# Reshaping a nanobody against a DUF2285 protein

The starting design is a 115-residue nanobody set against a largely helical patch on a DUF2285 domain-containing protein from Alphaproteobacteria. All structures and binding outcomes here are computed rather than measured.

Target sequence: MPRDGELPTTASPTDERIEGQPFATAEEAWFWLMRWRRAWLDGARFRAGRSDRPRPCEPVDILRVVDRLYRARRLDREHLAVLGHYGRRDMPPSPRRPAEYRASRLWAEAMERLDGALRLKGLVA

Starting nanobody: QLQLVESGGGLVQAGGSMRLSCAASRNTRDDNVGWHRQAPGKQRELVAKIVYFLIYQADSVKGRFTISRDNTKNTVYLQMNSLKVEDTAVYYCAALNEKKNVWYWGQGTQVTVSS

Predicted structure:
């Protein structure tokens, strides 16, 4: 603990603080964005992240990545529909349920593409 | 610095349609852009807003009003269908840059719906 008039160890390029913890997966990032979306639709300022660890971005940064993937045709309308539907349910589609199998394939594709894009930005570890 | 100029308002009969435009002095893709309205004697209320692919519409206008964006023209539209006398108000375009937490407002355009 910093008592601190003093900082304990030396060397680091010093007063650098932790800039927030990257998401472990694109799926974690997506559900985090969905919590923001709920607040945004209710007109509230997003504060749900106070119970979450600090992140290295704002929710709109994830939204921007998804938008760019869509405009680049790396995601299509079906991907966005599946992301939205299951994002609102706070649960991914199950490949074990025949009625959800196509959705689970689209979800996996979307997550793979989102993961790649987020890793390039340092947002997923 | 962002300037917003609304246009397209005027007089329309109930049941009619009208499209409002909000021309911006720069690209607003990264901004939360919305339409607000204020009727005489009432508080200003949010009607619709858009950020990237997310759209919000107030319950009072759901199914009748559609917000859209044309980034090639730096313009956000409000298509208003099935207009009611209760929709009479001054309509304002507003933009919020979420990262900077700065609001920009237009001057407003009058919409009058006659029975």
């Amino acid at each position: 603990m910093p008592r601190d008039g003093e900082l304990p160890t030396t060397a680091s390029p010093t007063d650098e603080r932790i800039e927030g913890q990257p998401f472990a997966t694109a799926e974690e990032a997506w559900f985090w964005l969905m919590r923001w979306r709920r607040a945004w639709l209710d007109g509230a300022r997003f504060r749900a992240g106070r119970s979450d660890r600090p992140r290295p971005c704002e929710p709109v940064d994830i939204l921007r990545v998804v938008d760019r993937l869509y405009r680049a045709r790396r995601l299509d309308r079906e991907h966005l529909a599946v992301l939205g539907h299951y994002g609102r349910r706070d649960m991914p589609p199950s490949p074990r349920r025949p009625a959800e199998y196509r959705a689970s394939r689209l979800w996996a594709e979307a997550m793979e593409r989102l993961d790649g894009a987020l890793r390039l930005k340092g947002l997923v570890a | 610095q962002l300037q917003l100029v609304e246009s397209g308002g005027g007089l329309v009969q109930a049941g009619g349609s009208m499209r409002l435009s909000c021309a911006a002095s720069r690209n607003t893709r990264d901004d939360n852009v919305g339409w607000h309205r204020q009727a005489p004697g009432k508080q200003r209320e949010l009607v619709a807003k858009i950020v990237y692919f997310l759209i919000y519409q107030a319950d009072s206008v759901k199914g009748r009003f559609t917000i859209s964006r044309d980034n090639t023209k730096n313009t956000v539209y409000l298509q208003m269908n099935s207009l009611k006398v209760e929709d009479t108000a001054v309509y304002y375009c507003a933009a919020l840059n979420e990262k900077k937490n700065v609001w920009y407002w237009g001057q407003g355009t009058q919409v009058t719906v006659s029975s």

Numbering runs sequentially along each chain, not by an antibody scheme. The binder's CDR2 loop supplies most of the contact. Its Val51, Leu54 and Tyr56 gather around target Trp40, while its Tyr52 and Phe53 lie along the helix bearing target Leu63. From CDR3, Glu98 and Lys99 form salt bridges with target Arg45 and Asp61, respectively. In CDR1, Arg29 sits near another positive charge, target Arg71.

## V51L

Carrying V51L, the binder is predicted to bind better than the starting design. Leucine keeps valine's contacts with target Trp40 and Leu63 and also reaches Trp36. Its extra carbon probably fills this hydrophobic patch more completely. The replacement is carried forward.

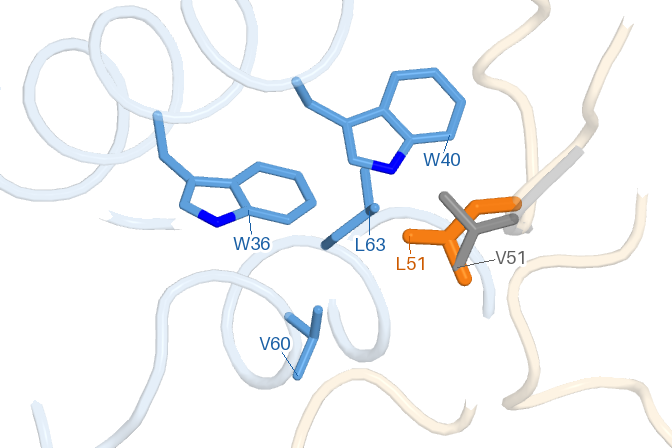
V51L beside target Trp36, Trp40, Val60 and Leu63, with the old side chain in gray, the new one in orange and target residues in blue. Only one of the repeated predictions is pictured each time, with dashes for its possible hydrogen bonds; the text counts only contacts that most of the models share.

## L54F

If L54F is tested, it is expected to come out far ahead of the best design so far. Binder Leu54 touches target Arg37, Trp40 and Leu63, and phenylalanine adds Leu33, Met34 and Trp36. The binder resettles, bringing its Phe53 against target Leu80. A broad, nonpolar ring appears to suit this surface between helices, and L54F joins V51L.

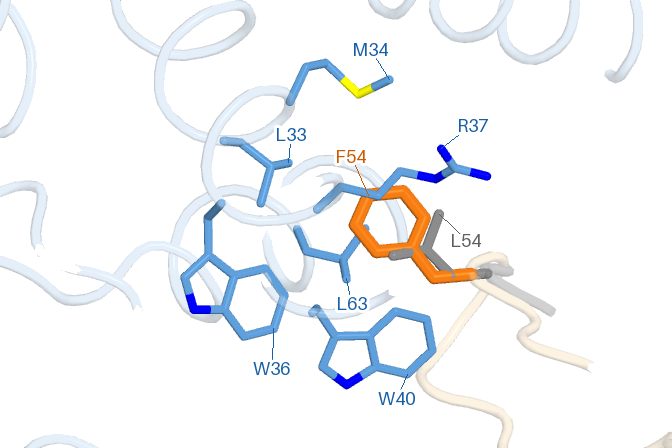
L54F among target Leu33, Met34, Trp36, Arg37, Trp40 and Leu63.

## K99Y

Introduced into this binder, K99Y is a neutral change for predicted binding. Tyrosine gives up the salt bridge to target Asp61, but hydrogen-bonds to both Asp61 and Arg64 and removes a positive charge from beside that arginine. The gains and losses may cancel, and the binder keeps Lys99.

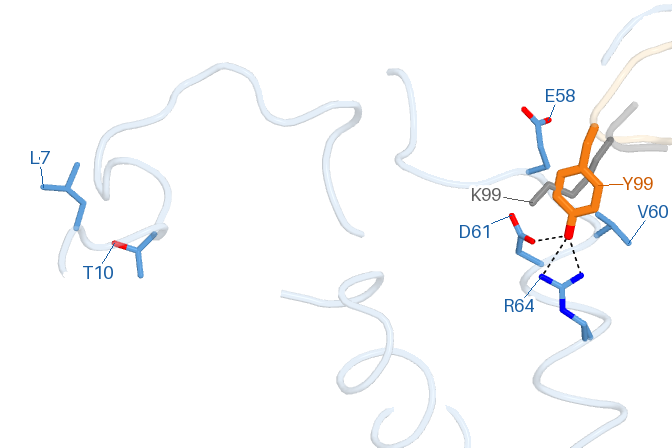
K99Y with target Glu58, Val60, Asp61 and Arg64.

## R29K/Y52H/Y56R

Per the model, R29K/Y52H/Y56R probably leaves recognition of the target intact. Binder His52 covers the same residues as tyrosine and hydrogen-bonds to target Asp67. Binder Arg56 stays against target Trp40 and Leu41, bonding to the latter's backbone, while binder Lys29 finds no lasting partner. The nanobody moves, losing contact with target Met34 and a hydrogen bond to Trp40. This mutant is set aside.

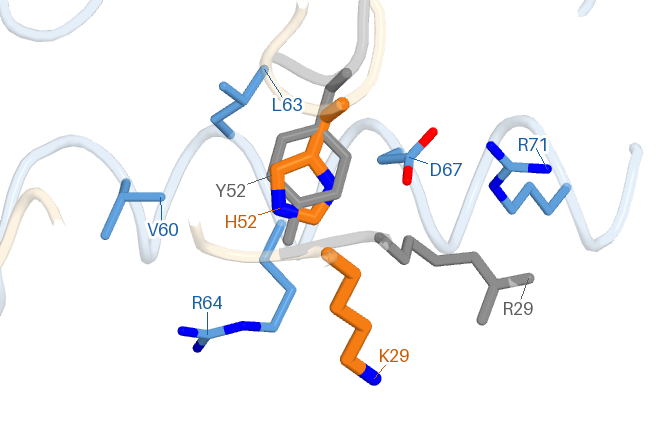
Y52H and R29K near target Leu63, Arg64, Asp67 and Arg71.

## Y52F/F53W/L96I

With Y52F/F53W/L96I, the binder is predicted to bind worse than the best design so far. Both new rings keep their predecessors' partners, and binder position 96 stays out of the interface. Binder Leu51 loses target Val60, although binder Arg29 gains a salt bridge to target Asp67. These contacts do not clearly explain the decline, and the mutant is dropped.

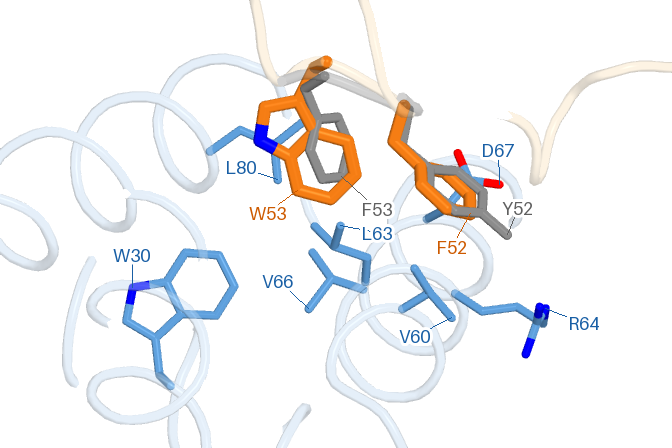
F53W and Y52F alongside target Leu63, Arg64, Val66, Asp67 and Leu80.

## E98Q

If E98Q is tested, the prediction puts it level with the best design so far. In that design, binder Glu98 rests against target Trp36 and Val60 and hydrogen-bonds to Trp40. Glutamine retains only Trp36 as the binder repositions, which suggests that the charge and its hydrogen bond are dispensable. The replacement is not adopted here.

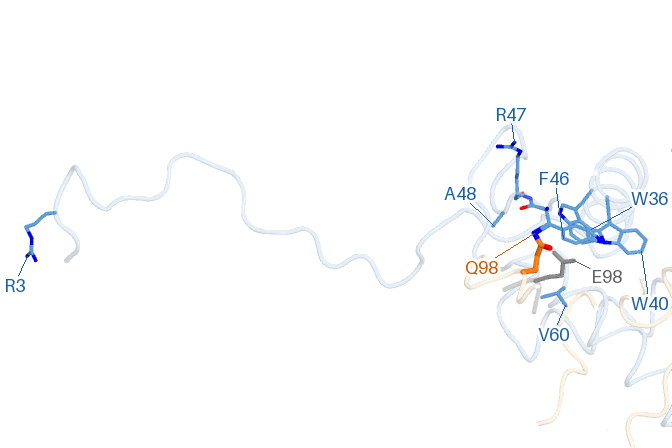
E98Q with target Trp36, Trp40, Arg47 and Val60.

## Y52L

Placed in this binder, Y52L is a large setback for predicted binding. Leucine still meets target Leu63, Arg64 and Asp67, but the nanobody sits differently and its Glu98 loses target Trp36 and Trp40. A branched aliphatic side chain may be a poor substitute for a flat ring on this partly charged surface. The binder keeps Tyr52.

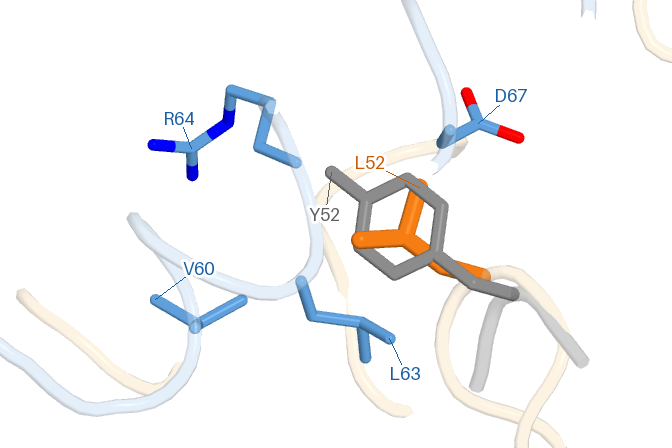
Y52L against target Val60, Leu63, Arg64 and Asp67.

## F53V/E98V/K100W

The model suggests that F53V/E98V/K100W leaves recognition about the same. In a rearranged interface, binder Val53 trades target Leu63 and Val66 for Tyr70, keeping Asp67 and Leu80. Binder Val98 touches target Leu7 and Val60, and binder Trp100 makes no consistent contact. New packing may offset what is lost, and the mutant is not taken forward.

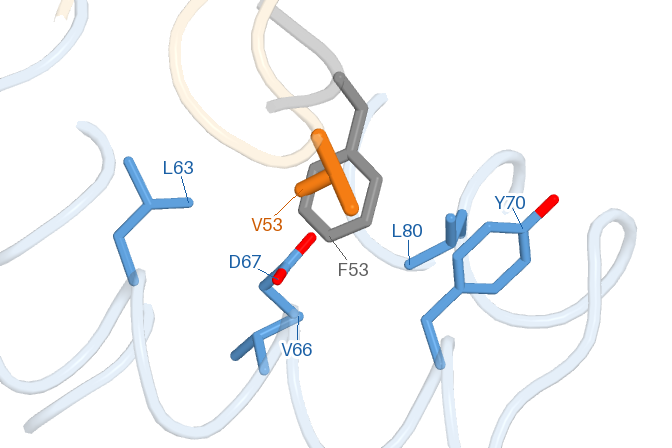
F53V with target Leu63, Val66, Asp67, Tyr70 and Leu80.

## R29E/Y52V/F53K

Carrying R29E/Y52V/F53K, the binder is predicted to bind far worse than the best design so far. The model cannot place this mutant reliably, so its contacts are unknown. Removing two aromatic rings and putting a charge beside target Leu63 and Val66 is a plausible cause, though no single replacement can be blamed. The mutant is discarded.

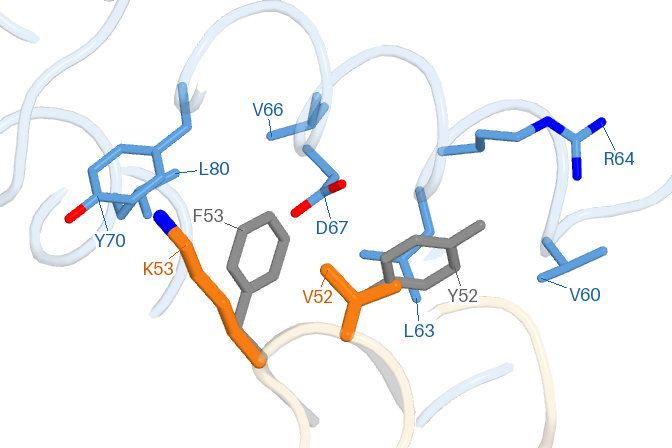
F53K and Y52V laid onto the earlier design's pose, near target Leu63, Arg64, Val66 and Asp67.

## R29Y

Put to the test, R29Y is expected to match the best design so far. Tyrosine removes the positive charge near target Arg71, lies against that residue and hydrogen-bonds to target Asp67. The chemistry looks favorable, so the contacts do not explain the lack of gain. The replacement is left out.

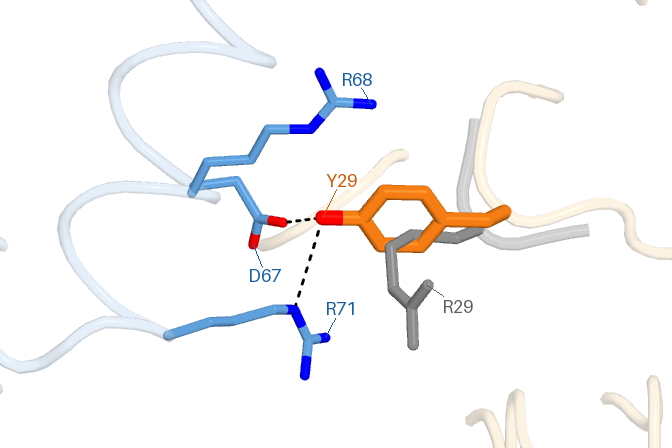
R29Y beside target Asp67, Arg68 and Arg71.

## R29D/F53W/F54Y

Introduced together, R29D/F53W/F54Y are a major setback for modelled binding. Binder Tyr54 lacks phenylalanine's contacts with target Leu33 and Met34, binder Trp53 loses target Leu80, and the new aspartate has no stable partner. The whole nanobody also moves. A hydroxyl may be unwelcome in the nonpolar site around binder position 54, but its effect is not isolated. None of these replacements is kept.

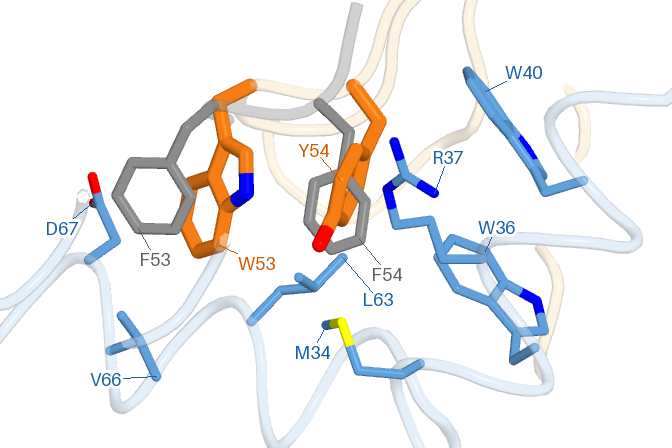
F54Y and F53W among target Met34, Trp36, Arg37, Trp40, Leu63 and Val66.

## R29E/E98Q/K99Y

Per the model, R29E/E98Q/K99Y probably enhances recognition of the target. Binder Tyr99 hydrogen-bonds to target Asp61 and Arg64, and binder Gln98 touches target Val60. As the nanobody adjusts, its Asn32 gains a hydrogen bond to target Trp40 and its Tyr52 reaches target Val60. Binder Glu29 exchanges one like-charge neighbor, target Arg71, for another, Asp67.

E98Q and K99Y are each neutral alone, so the gain may come from R29E or from the combination. One possibility is that it helps to carry less positive charge near the target's arginines. All three replacements are carried forward with V51L/L54F.

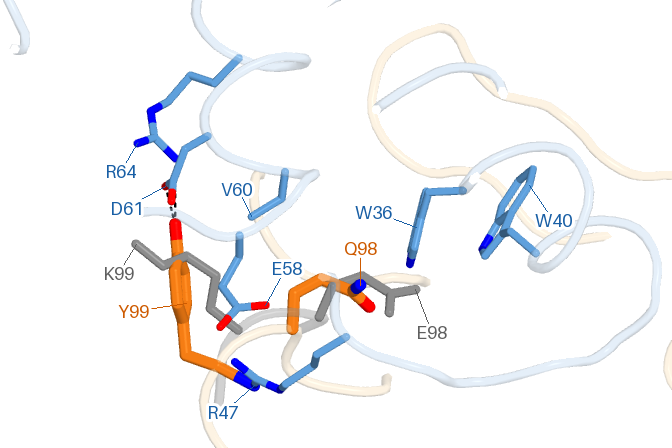
K99Y and E98Q with target Trp36, Trp40, Glu58, Val60, Asp61 and Arg64.

## F53L/F54M/Y99H

Bearing F53L/F54M/Y99H, the binder is predicted to bind much more weakly than the best design so far. Its Leu53 touches only target Leu80, and its Met54 no longer reaches target Leu33. Its His99 loses target Val60 and the hydrogen bond to Arg64. Thinner packing at several sites at once probably accounts for the drop, and the mutant is rejected.

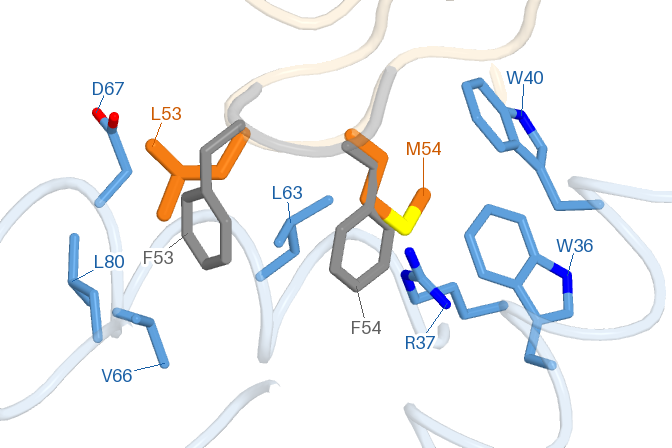
F54M and F53L near target Trp36, Arg37, Trp40, Leu63 and Leu80.

## F53L

If F53L is tested alone, it is expected to come out level with the best design so far. Leucine gives up target Trp30 and Leu63, keeps Val66 and Asp67, and picks up Leu80. This tolerance points to F54M, Y99H or the combination as the source of the previous mutant's loss. The binder retains Phe53.

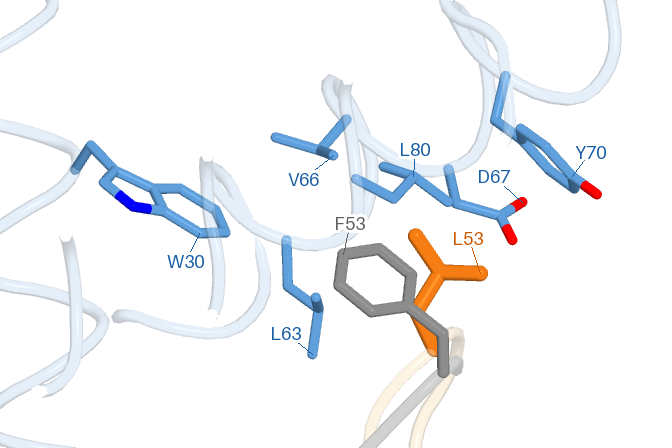
F53L with target Trp30, Leu63, Val66, Asp67 and Leu80.

## Y52M

In this binder, Y52M is a setback for predicted binding. Methionine maintains contact with target Leu63, Arg64 and Asp67 but loses Val60. As with leucine here, touching much the same residues seems insufficient without a rigid, flat ring. Tyrosine stays.

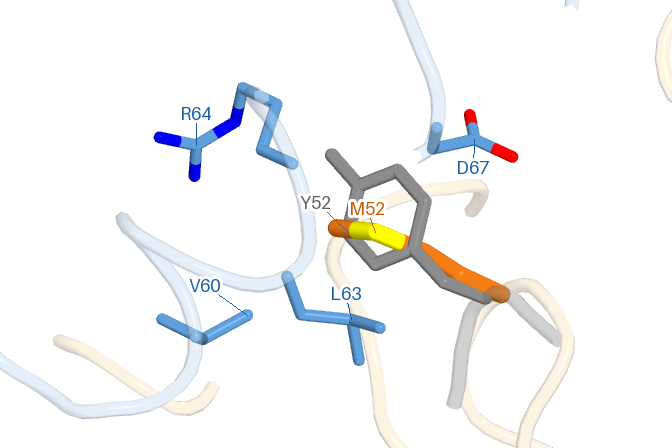
Y52M beside target Val60, Leu63, Arg64 and Asp67.

## Y56W

According to the model, Y56W probably leaves recognition unchanged. Tryptophan lies against target Trp40 and Leu41, as tyrosine does, and adds a hydrogen bond to the Leu41 backbone. Arginine makes the same bond in an earlier neutral mutant, so this site seems to accept various long side chains. The binder keeps Tyr56.

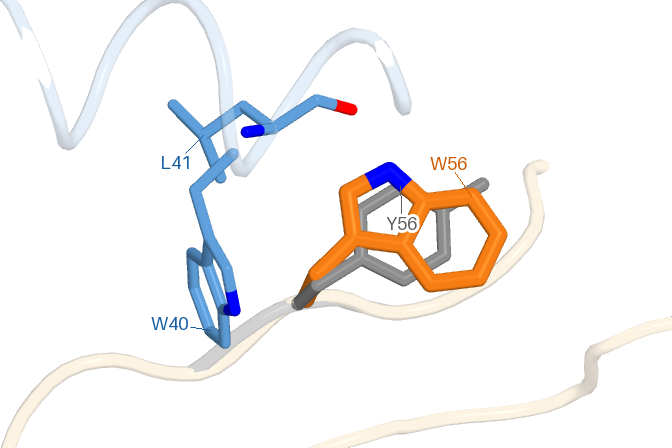
Y56W next to target Trp40 and Leu41.

## E29N/F53W/F54V

Carrying E29N/F53W/F54V, the binder is predicted to bind worse than the best design so far. Its Val54 falls short of target Leu33 and Arg37, its Trp53 loses target Trp30 and Asp67, and its Asn29 engages nothing consistently. The nanobody shifts, and its Asn32 and Lys49 lose their hydrogen bonds to target Trp40. An underfilled site at binder position 54 may contribute. The mutant goes no further.

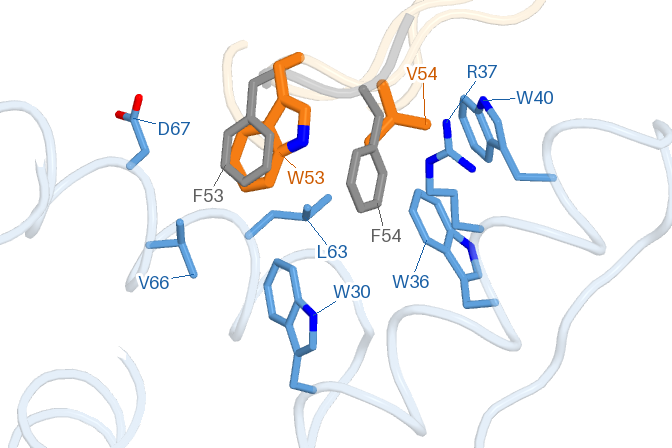
F54V and F53W among target Trp30, Trp36, Arg37, Trp40, Leu63 and Asp67.

## K100Y

If K100Y is tested, it is expected to tie with the best design so far. Neither lysine nor tyrosine at this CDR3 position stays in touch with the target, which probably explains the indifference. The replacement is not kept.

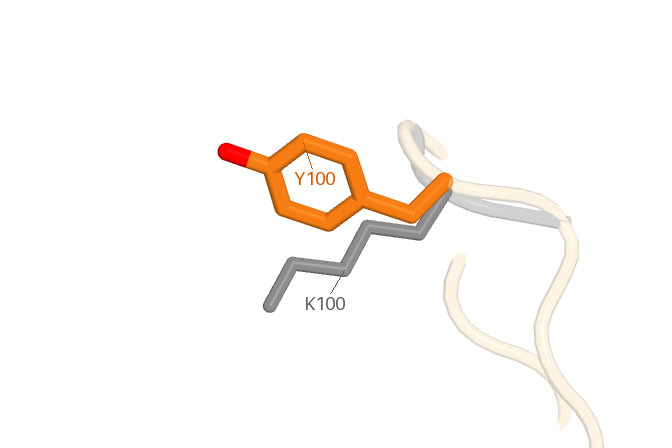
K100Y with the old binder laid onto the new pose and no target residue near enough to draw.

## The final design

The best design overall carries R29E/V51L/L54F/E98Q/K99Y. It is predicted to bind far better than the starting nanobody, and its interface is modelled with confidence.

Final sequence: QLQLVESGGGLVQAGGSMRLSCAASRNTEDDNVGWHRQAPGKQRELVAKILYFFIYQADSVKGRFTISRDNTKNTVYLQMNSLKVEDTAVYYCAALNQYKNVWYWGQGTQVTVSS

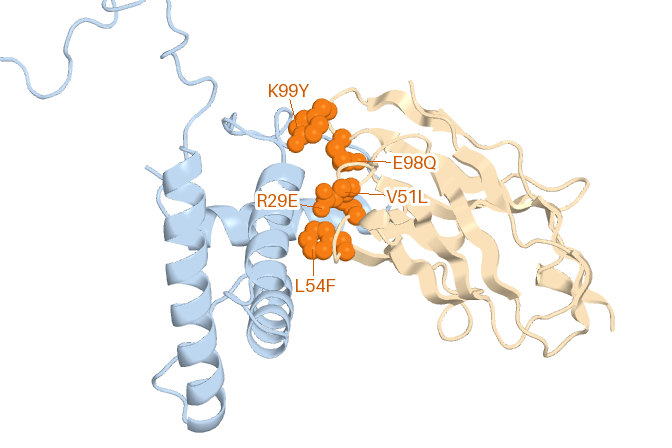
The whole final complex, with the target in pale blue, the binder in pale orange and side chains that differ from the start as orange spheres.

## What this target wants from a binder

The predictions favor a hydrophobic CDR2 spread over target Trp36, Trp40 and Leu63. Phenylalanine at binder position 54 gives the largest gain from a single replacement, and leucine outperforms valine at 51. Binder position 52 appears to need a flat ring, perhaps with a polar group to face target Arg64 and Asp67. Tyrosine serves well there, and histidine is tolerated in one combination.

Other binder positions are more forgiving. Position 53 accepts phenylalanine or leucine, 56 accepts tyrosine or tryptophan, and 100 seems to matter little. Around the core, the predictions favor binder Glu29, Gln98 and Tyr99 as a set, with the tyrosine hydrogen-bonding to target Asp61 and Arg64.

The clearest thing to avoid is an aliphatic side chain at binder position 52. Tyrosine, methionine or valine at 54, tryptophan or lysine at 53, and phenylalanine at 52 also call for caution, since each appears only in combined mutants with weaker predicted binding.